# A minibinder against CsgC: variants and their interfaces

The starting design was a 94-residue minibinder that sat against the curli assembly protein CsgC of Salmonella arizonae. Its first strand paired with a target strand, while its first helix lay across the neighbouring surface. All structures and binding outcomes here were computed, not measured.

Target sequence: ALSNQITFITTQQGDIYTVIPQVILSEPCVCQVQILSVRNGTWGQSHTQQKQTLSLPANQPIELSRLSVNISSEDSVKIILTVSNGQSLHLSQQWPSSAR

Starting binder: SEEEEKDIKKEIEMHVKEAIEDFMRDAKEVRKMVKKQMKEEEPETEEEEKEVVMKERFTLTHEFKNGRTIEVSMIMKLKRGGEVTIERTERESN

Modelled complex:
Amino acid sequence: ALSNQITFITTQQGDIYTVIPQVILSEPCVCQVQILSVRNGTWGQSHTQQKQTLSLPANQPIELSRLSVNISSEDSVKIILTVSNGQSLHLSQQWPSSAR
Amino acid sequence: SEEEEKDIKKEIEMHVKEAIEDFMRDAKEVRKMVKKQMKEEEPETEEEEKEVVMKERFTLTHEFKNGRTIEVSMIMKLKRGGEVTIERTERESN
Repeated sequence: ALSNQITFITTQQGDIYTVIPQVILSEPCVCQVQILSVRNGTWGQSHTQQKQTLSLPANQPIELSRLSVNISSEDSVKIILTVSNGQSLHLSQQWPSSAR
Repeated sequence: SEEEEKDIKKEIEMHVKEAIEDFMRDAKEVRKMVKKQMKEEEPETEEEEKEVVMKERFTLTHEFKNGRTIEVSMIMKLKRGGEVTIERTERESN
């Protein structure tokens, strides 16, 4: 069986990055899906949070809500996707990937 | 400073628009599946039409360097009968 995976599909136009989280689960799940973003810049900090409950099928890639972010040389952005069924399943991944 | 705040508010509206667009796109697909299910089952009652079949909560908070904040929240719902509701609230503080 395939292992559970989170990936981020990215495209870039200038300083604007469009990030689409994608999840593949080994078993079906009615899951809480949360997408958090944090942007830090010279003028302050922004946080976004998107929460939804989704019925996710097994063994196929499912694209989740996209985020478009402006990342200039003085800004930083982190996006964290969390997928959980409230029991044994808990997946988390961030974008951009750090060397971890 | 006033121009900076205008830029931040414009960016907030871009994220709000994006969240709404994505919800509506997904809702269109769920609406198709619900409609197909209704053909295979007994006719829908009024209580079933109001059942929420898809829900998303969106929250955005921006904190300026001076400590001021802007908060935007939305709850987006798709009802079994096909109705979409979007409830948006905004709050600003010092």

Binder residues Arg57, Thr59, Thr61 and Glu63 made backbone hydrogen bonds with target Lys51, Gln49, His47 and Gln45, respectively. On the binder's helix, Glu18, Glu21 and Asp22 formed salt bridges with target Arg66, and Glu11 paired with target Arg39. Each trial was built on the best design so far, called the parent, and compared with it.

## Trial 1: E4W/E21D

Binder Glu4 had no steady target contact, and Glu21 paired with target Arg66. In the prediction, these changes hurt binding badly. Trp4 rested against target Thr42 and Trp43, but Asp21 had no stable partner. The shorter acid probably could not reach Arg66, although the tryptophan may share the blame.

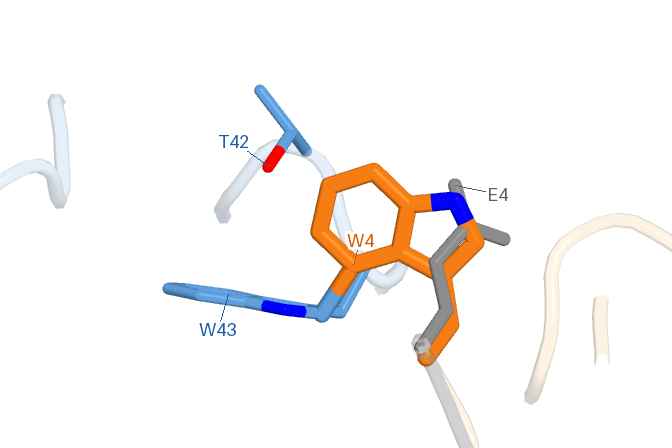
E4W near target Thr42 and Trp43, with the old binder overlaid on the new pose, the old side chain gray, the new one orange and target residues blue. Dashes in these pictures mark polar contacts in a single prediction; the text counts only contacts that most of the models share.

## Trial 2: D22N/R57E/T61I/E63H

Binder Asp22 held the side chain and backbone of target Arg66, while the other positions belonged to the strand pairing. Binding was expected to stay about level, and the parent was kept. Asn22 moved to target Leu67 and Ser68, Glu57 formed a salt bridge with target Lys51, and binder Glu18 lost its hydrogen bonds to Ser68. Gains and losses may have cancelled.

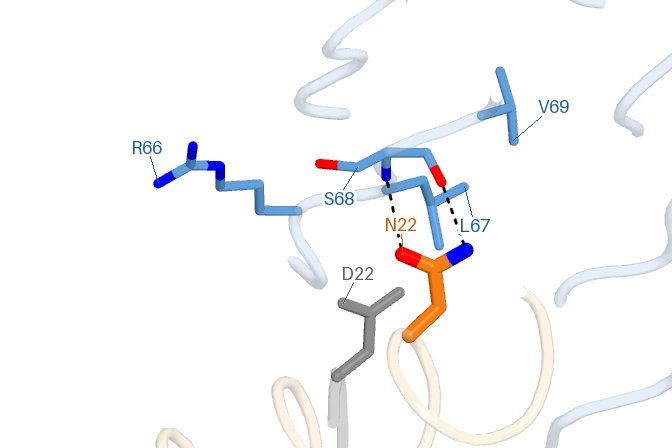
D22N near target Arg66, Leu67 and Ser68, with the old binder overlaid on the new pose.

## Trial 3: L60N/H62N

Binder Leu60 lay against target Thr48, while His62 touched target Gly44 and Gln45 and hydrogen-bonded to Ser46. The edited binder was predicted to bind less strongly. Both asparagines bonded to target Ser46, Asn60 also reached His47 and Thr48, and the pose shifted. Polar groups must shed water to pair, so the new bonds may not have repaid the lost packing.

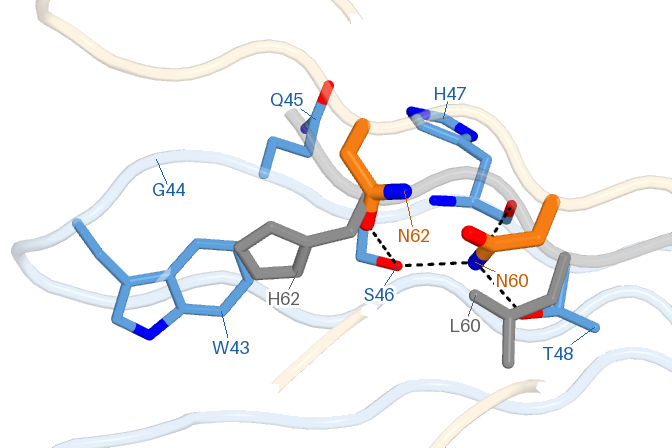
L60N and H62N beside the target stretch from Trp43 to Thr48.

## Trial 4: E18H/D22W

Binder Glu18 spanned target Arg66 to Ser68, and Asp22 also paired with Arg66. Against the parent, the computed outcome was a loss. His18 bonded only to the Arg66 backbone, while Trp22 lay among target Ile35, Gln50, Leu54, Leu64 and Ser65. The large ring apparently did not make up for the lost salt bridges and Ser68 bonds.

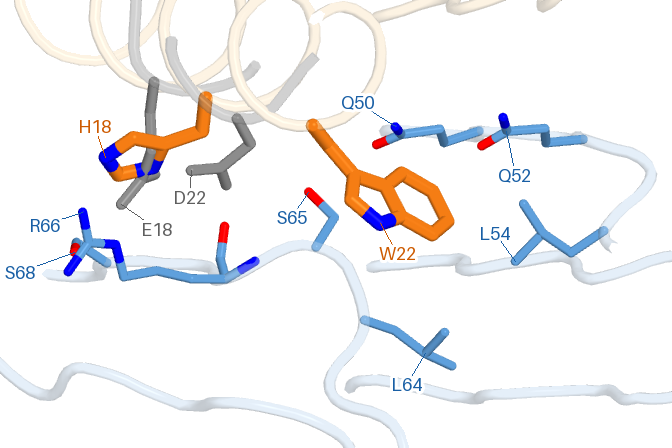
E18H and D22W with target Gln50, Leu54, Leu64, Ser65, Arg66 and Ser68.

## Trial 5: E4L/E18M/R57D/E63N

Binder Glu4 was free, Glu18 engaged target Arg66 to Ser68, and Arg57 and Glu63 paired through their backbones. The changes had little effect on modelled binding and were not kept. Leu4 stayed free and the backbone pairing survived. Met18 settled against target Ile16, Ser68 and Val69, suggesting that hydrophobic packing could stand in for the glutamate's polar contacts.

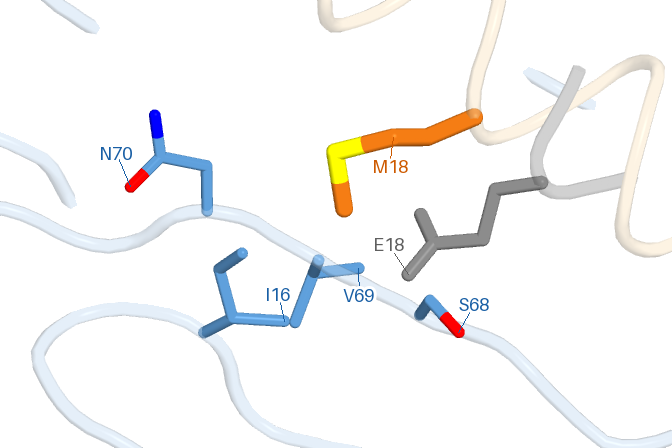
E18M near target Ile16, Ser68, Val69 and Asn70, with the old binder overlaid on the new pose.

## Trial 6: H15Q/E83S

Binder His15 only grazed target Ser68 and Val69, and Glu83, on the third strand, had no steady contact. Predicted binding improved, and this variant became the parent. Gln15 hydrogen-bonded to target Thr48 and the Ser68 backbone and leaned on Leu67. Its flexible amide thus linked two target strands. Since Ser83 also lacked contacts, Gln15 was the likelier cause, though it was not tested alone.

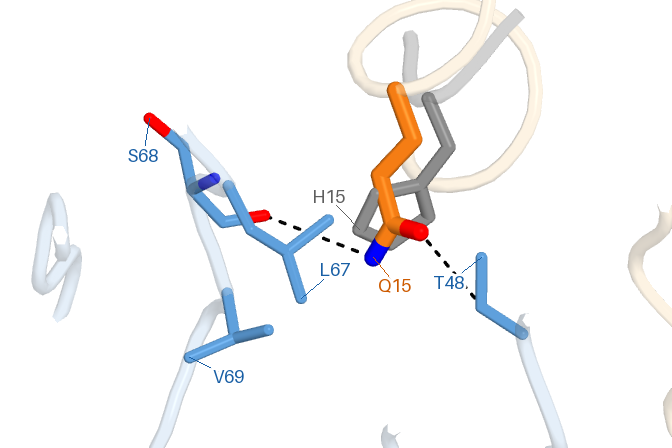
H15Q with target Thr48, Leu67, Ser68 and Val69.

## Trial 7: E18Q/K77T

Binder Glu18 touched target Arg66 and hydrogen-bonded to Ser68, whereas Lys77, on the second strand, had no lasting contact. The pair appeared to hurt predicted binding severely. Neither new residue engaged the target, and binder Glu21 and Asp22 lost contacts with Arg66. Gln18 may have offered neither glutamate's charged hydrogen bonding nor methionine's packing, loosening this part of the helix.

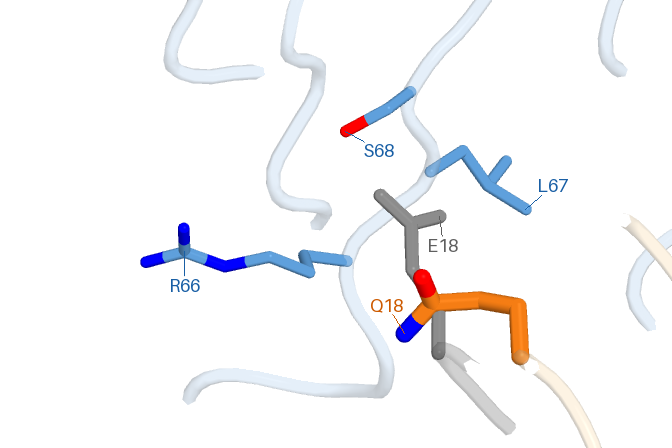
E18Q with target Arg66, Leu67 and Ser68.

## Trial 8: M54L/E56Q

On the binder's first strand, Met54 had no steady contact and Glu56 lay against target Gln52. Binding was expected to rise, and both changes were carried forward. Gln56 kept that packing and added hydrogen bonds to target Gln50 and Ser65, while the new leucine only brushed target Thr53 and Leu54. An amide both donates and accepts hydrogen bonds, which may have suited this neutral, polar patch.

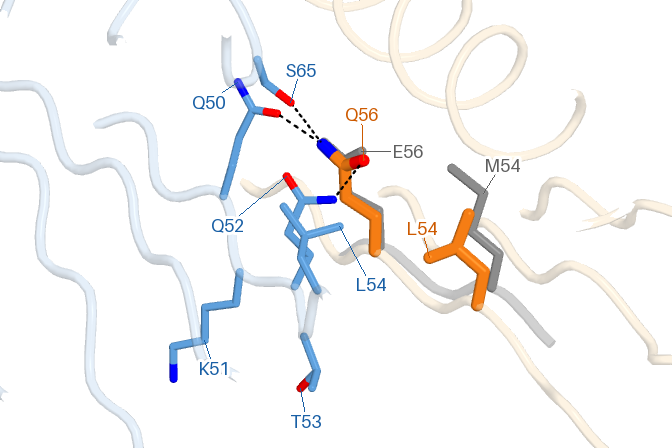
M54L and E56Q with target Gln50 through Leu54 and Ser65.

## Trial 9: E4M/T61R

In this parent, binder Glu4 touched target Trp43, and Thr61 paired with the backbone of target His47. The variant was predicted to bind about as strongly and was set aside. Met4 and Arg61 reproduced those contacts, probably because neither interaction depended much on the original side chain.

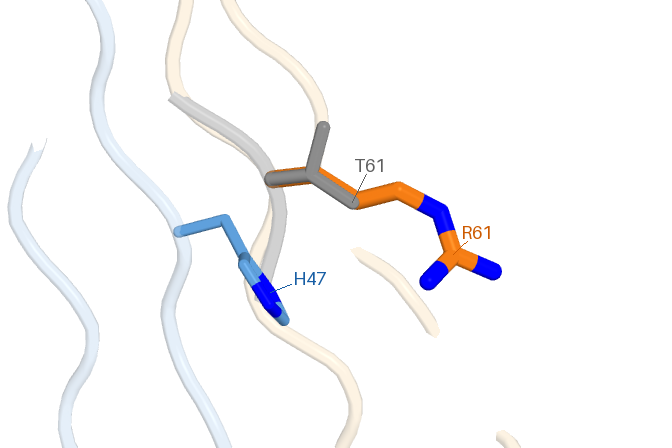
T61R with target His47.

## Trial 10: D26Q/R57E

Binder Asp26, on the helix, skimmed target Gln52 and Leu54, and Arg57 paired with target Lys51. The computed outcome was a wash, so the parent stayed. Gln26 hydrogen-bonded to target Gln52 and Ser65, while Glu57 kept only the backbone bond. Losses further along the helix, including binder Met14 against target Ile16, may have offset the new bonds.

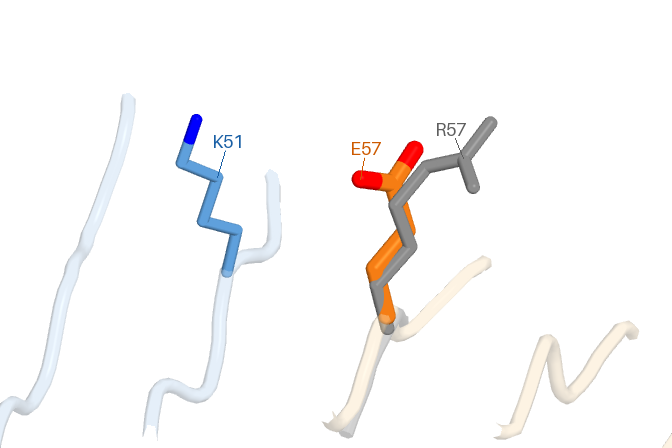
R57E with target Lys51.

## Trial 11: I8E/Q15A

Binder Ile8 rested on target Trp43, and Gln15 linked target Thr48, Leu67 and Ser68. These changes greatly weakened modelled binding. Glu8 found no partner, Ala15 met Trp43 in a shifted pose, and binder Glu11 lost its salt bridge to target Arg39. Removing a hydrophobic contact and a polar anchor together probably let the helix slide.

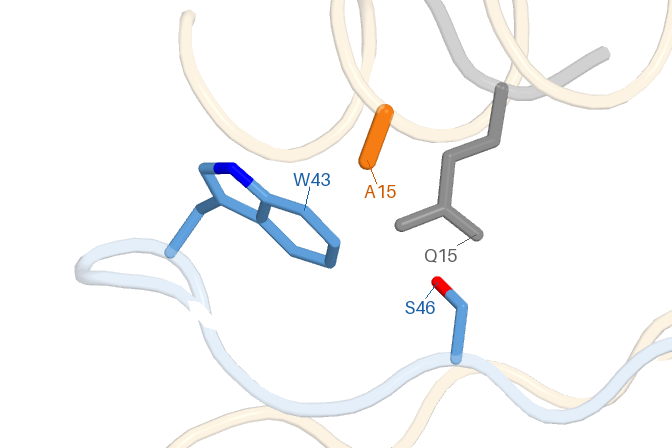
Q15A near target Trp43 and Ser46, with the old binder overlaid on the new pose.

## Trial 12: E21R/K55Q

Binder Glu21 formed a salt bridge with target Arg66, while Lys55 lightly touched target Lys51 to Thr53. Predicted binding deteriorated relative to the parent. Gln55 remained just as peripheral, and Arg21 made no steady contact. Reversing the charge beside Arg66 was the more plausible cause.

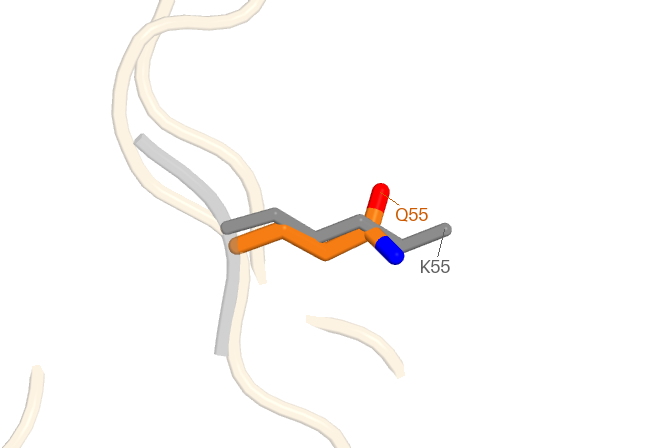
K55Q, with no target residue near enough to be drawn.

## Trial 13: I8W/M14L/Q56Y/F58Y

Binder Ile8 touched target Trp43, and Met14 touched target Ile16 and Ser68. Gln56 engaged target Gln50, Gln52 and Ser65, and Phe58 covered target Thr48 and Gln50. The set seemed neutral for predicted binding and was not kept. Trp8 lay against Arg39 and Trp43, Leu14 lost contact, Tyr56 retained only Gln52, and Tyr58 only Thr48. Added packing and a salt bridge from binder Glu18 to target Arg66 may have balanced the lost hydrogen bonds.

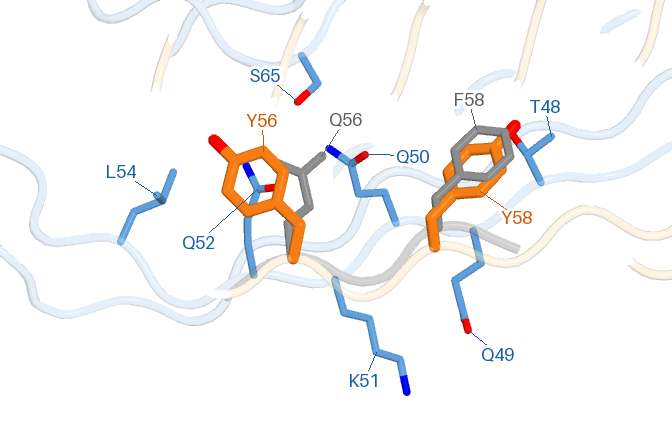
Q56Y and F58Y with target Thr48 through Gln52, Leu54 and Ser65.

## Trial 14: E11Q/R57E/T59L/T61I

Binder Glu11 engaged target Arg39 and the Asn70 backbone, while the other positions paired with the target strand. Binding was expected to hold, and the parent remained. Gln11 hydrogen-bonded to Arg39 and touched Asn70, and Ile61 added packing against target His47. The strand pairing persisted, presumably because it ran through backbone atoms.

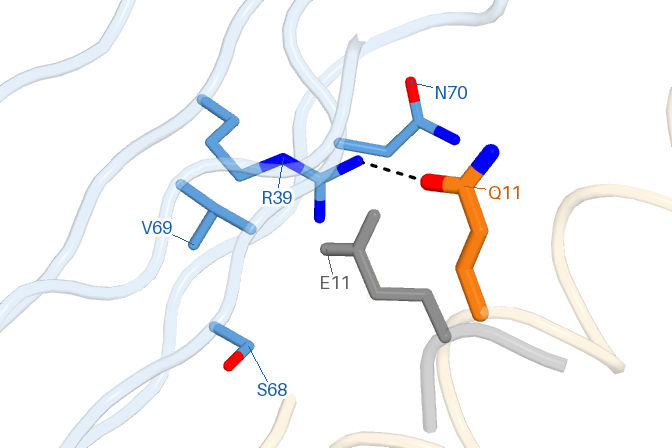
E11Q with target Arg39, Ser68, Val69 and Asn70.

## Trial 15: Q15E/R25V/R57E/T59I

Binder Gln15 bonded to target Thr48 and Ser68, Arg25 grazed target Glu63 and Leu64, and Arg57 and Thr59 paired through their backbones. The variant was predicted to bind far less strongly. Those backbone bonds survived, but Glu15 scarcely reached Thr48, Val25 touched nothing steadily, and helix contacts with target Trp43 and Arg39 were lost. Glutamate cannot donate a hydrogen bond to a backbone carbonyl as glutamine can, which made Q15E a likely contributor.

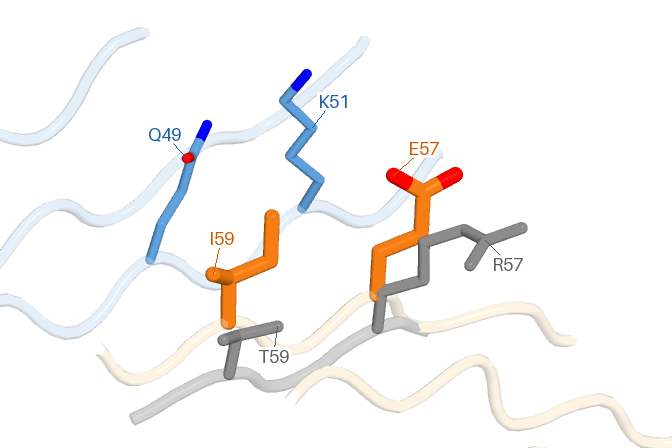
R57E and T59I with target Gln49 and Lys51.

## Trial 16: D22L/T61Y

Binder Asp22 touched target Ser65 and held Arg66 by a salt bridge and a backbone hydrogen bond. Thr61 paired with target His47. Compared with the parent, the computed outcome was a large loss. Tyr61 kept its pairing, but Leu22 moved to target Leu67 and Ser68 as the pose shifted. Leucine's side chain cannot hydrogen-bond, so the helix may have lost a locating contact.

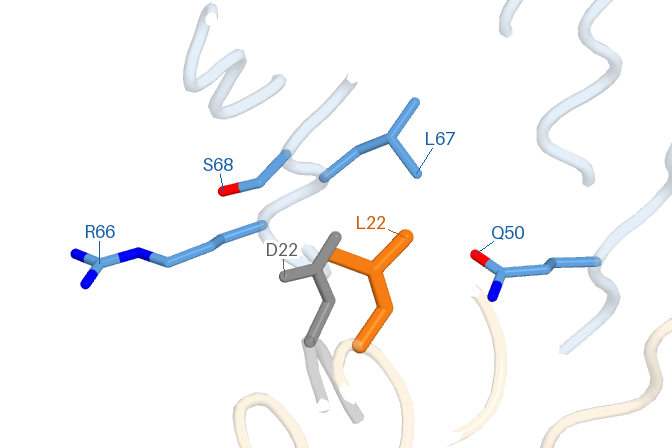
D22L near target Gln50, Arg66, Leu67 and Ser68, with the old binder overlaid on the new pose.

## Trial 17: D22N/D26Q/R57E/E63H

Binder Asp22 engaged target Ser65 and Arg66, Asp26 skimmed target Gln52 and Leu54, and Arg57 and Glu63 paired with the target strand. The changes improved predicted binding and were kept. Asn22 gave up the salt bridge but retained Ser65 and the Arg66 backbone bond. Gln26 bonded to Gln52, and the strand pairing held. Each change had appeared in a neutral trial, so the benefit may have depended on the combination or on the parent.

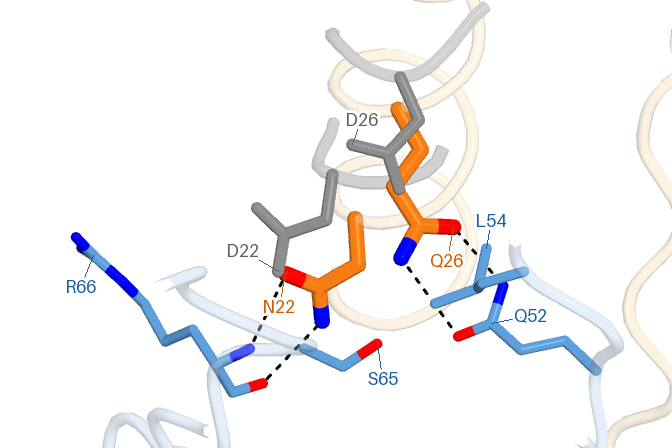
D22N and D26Q with target Gln52, Leu54, Ser65 and Arg66.

## The final design

Trial 17 gave the best design: SEEEEKDIKKEIEMQVKEAIENFMRQAKEVRKMVKKQMKEEEPETEEEEKEVVLKQEFTLTHHFKNGRTIEVSMIMKLKRGGSVTIERTERESN

It carried H15Q/D22N/D26Q/M54L/E56Q/R57E/E63H/E83S. Its interface was confidently modelled, and its predicted binding ranked far above that of the start.

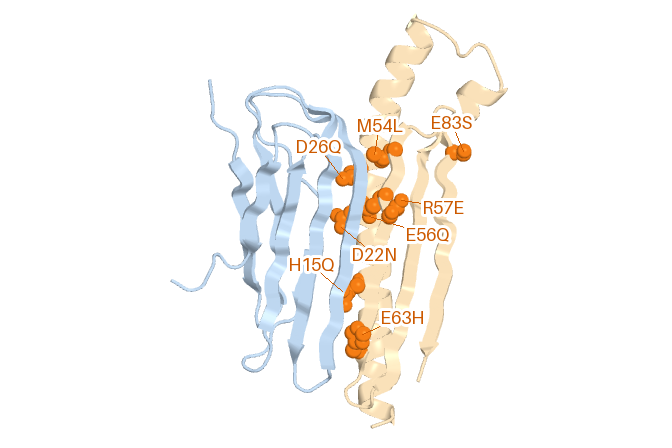
The final complex, with the target pale blue, the binder pale orange and side chains that differ from the start as orange spheres.

## What this target wants from a binder

The predictions favored a strand paired with target Gln45 to Lys51 through binder positions 57, 59, 61 and 63, which accepted varied side chains. Between them, binder Phe58, Leu60 and His62 supplied packing. Tyrosine was tolerated at 58, but asparagines at both 60 and 62 were unfavorable.

On the binder's helix, the favored residues were glutamine at 15, glutamate at 18 for target Ser68, and asparagine or aspartate at 22 for the target Arg66 backbone. Methionine was tolerated at 18, and either glutamate or glutamine at 11 could meet target Arg39. Glutamines at binder positions 26 and 56 suited the polar surface around target Gln52. The best design kept Gln15 and Glu21, although neither was among its steady contacts, so the final contacts alone did not explain their apparent value.

The predictions disfavored binders carrying alanine or glutamate at 15, glutamine or histidine at 18, aspartate or arginine at 21, and leucine or tryptophan at 22. Each came with other changes, so these individual preferences remain inferences.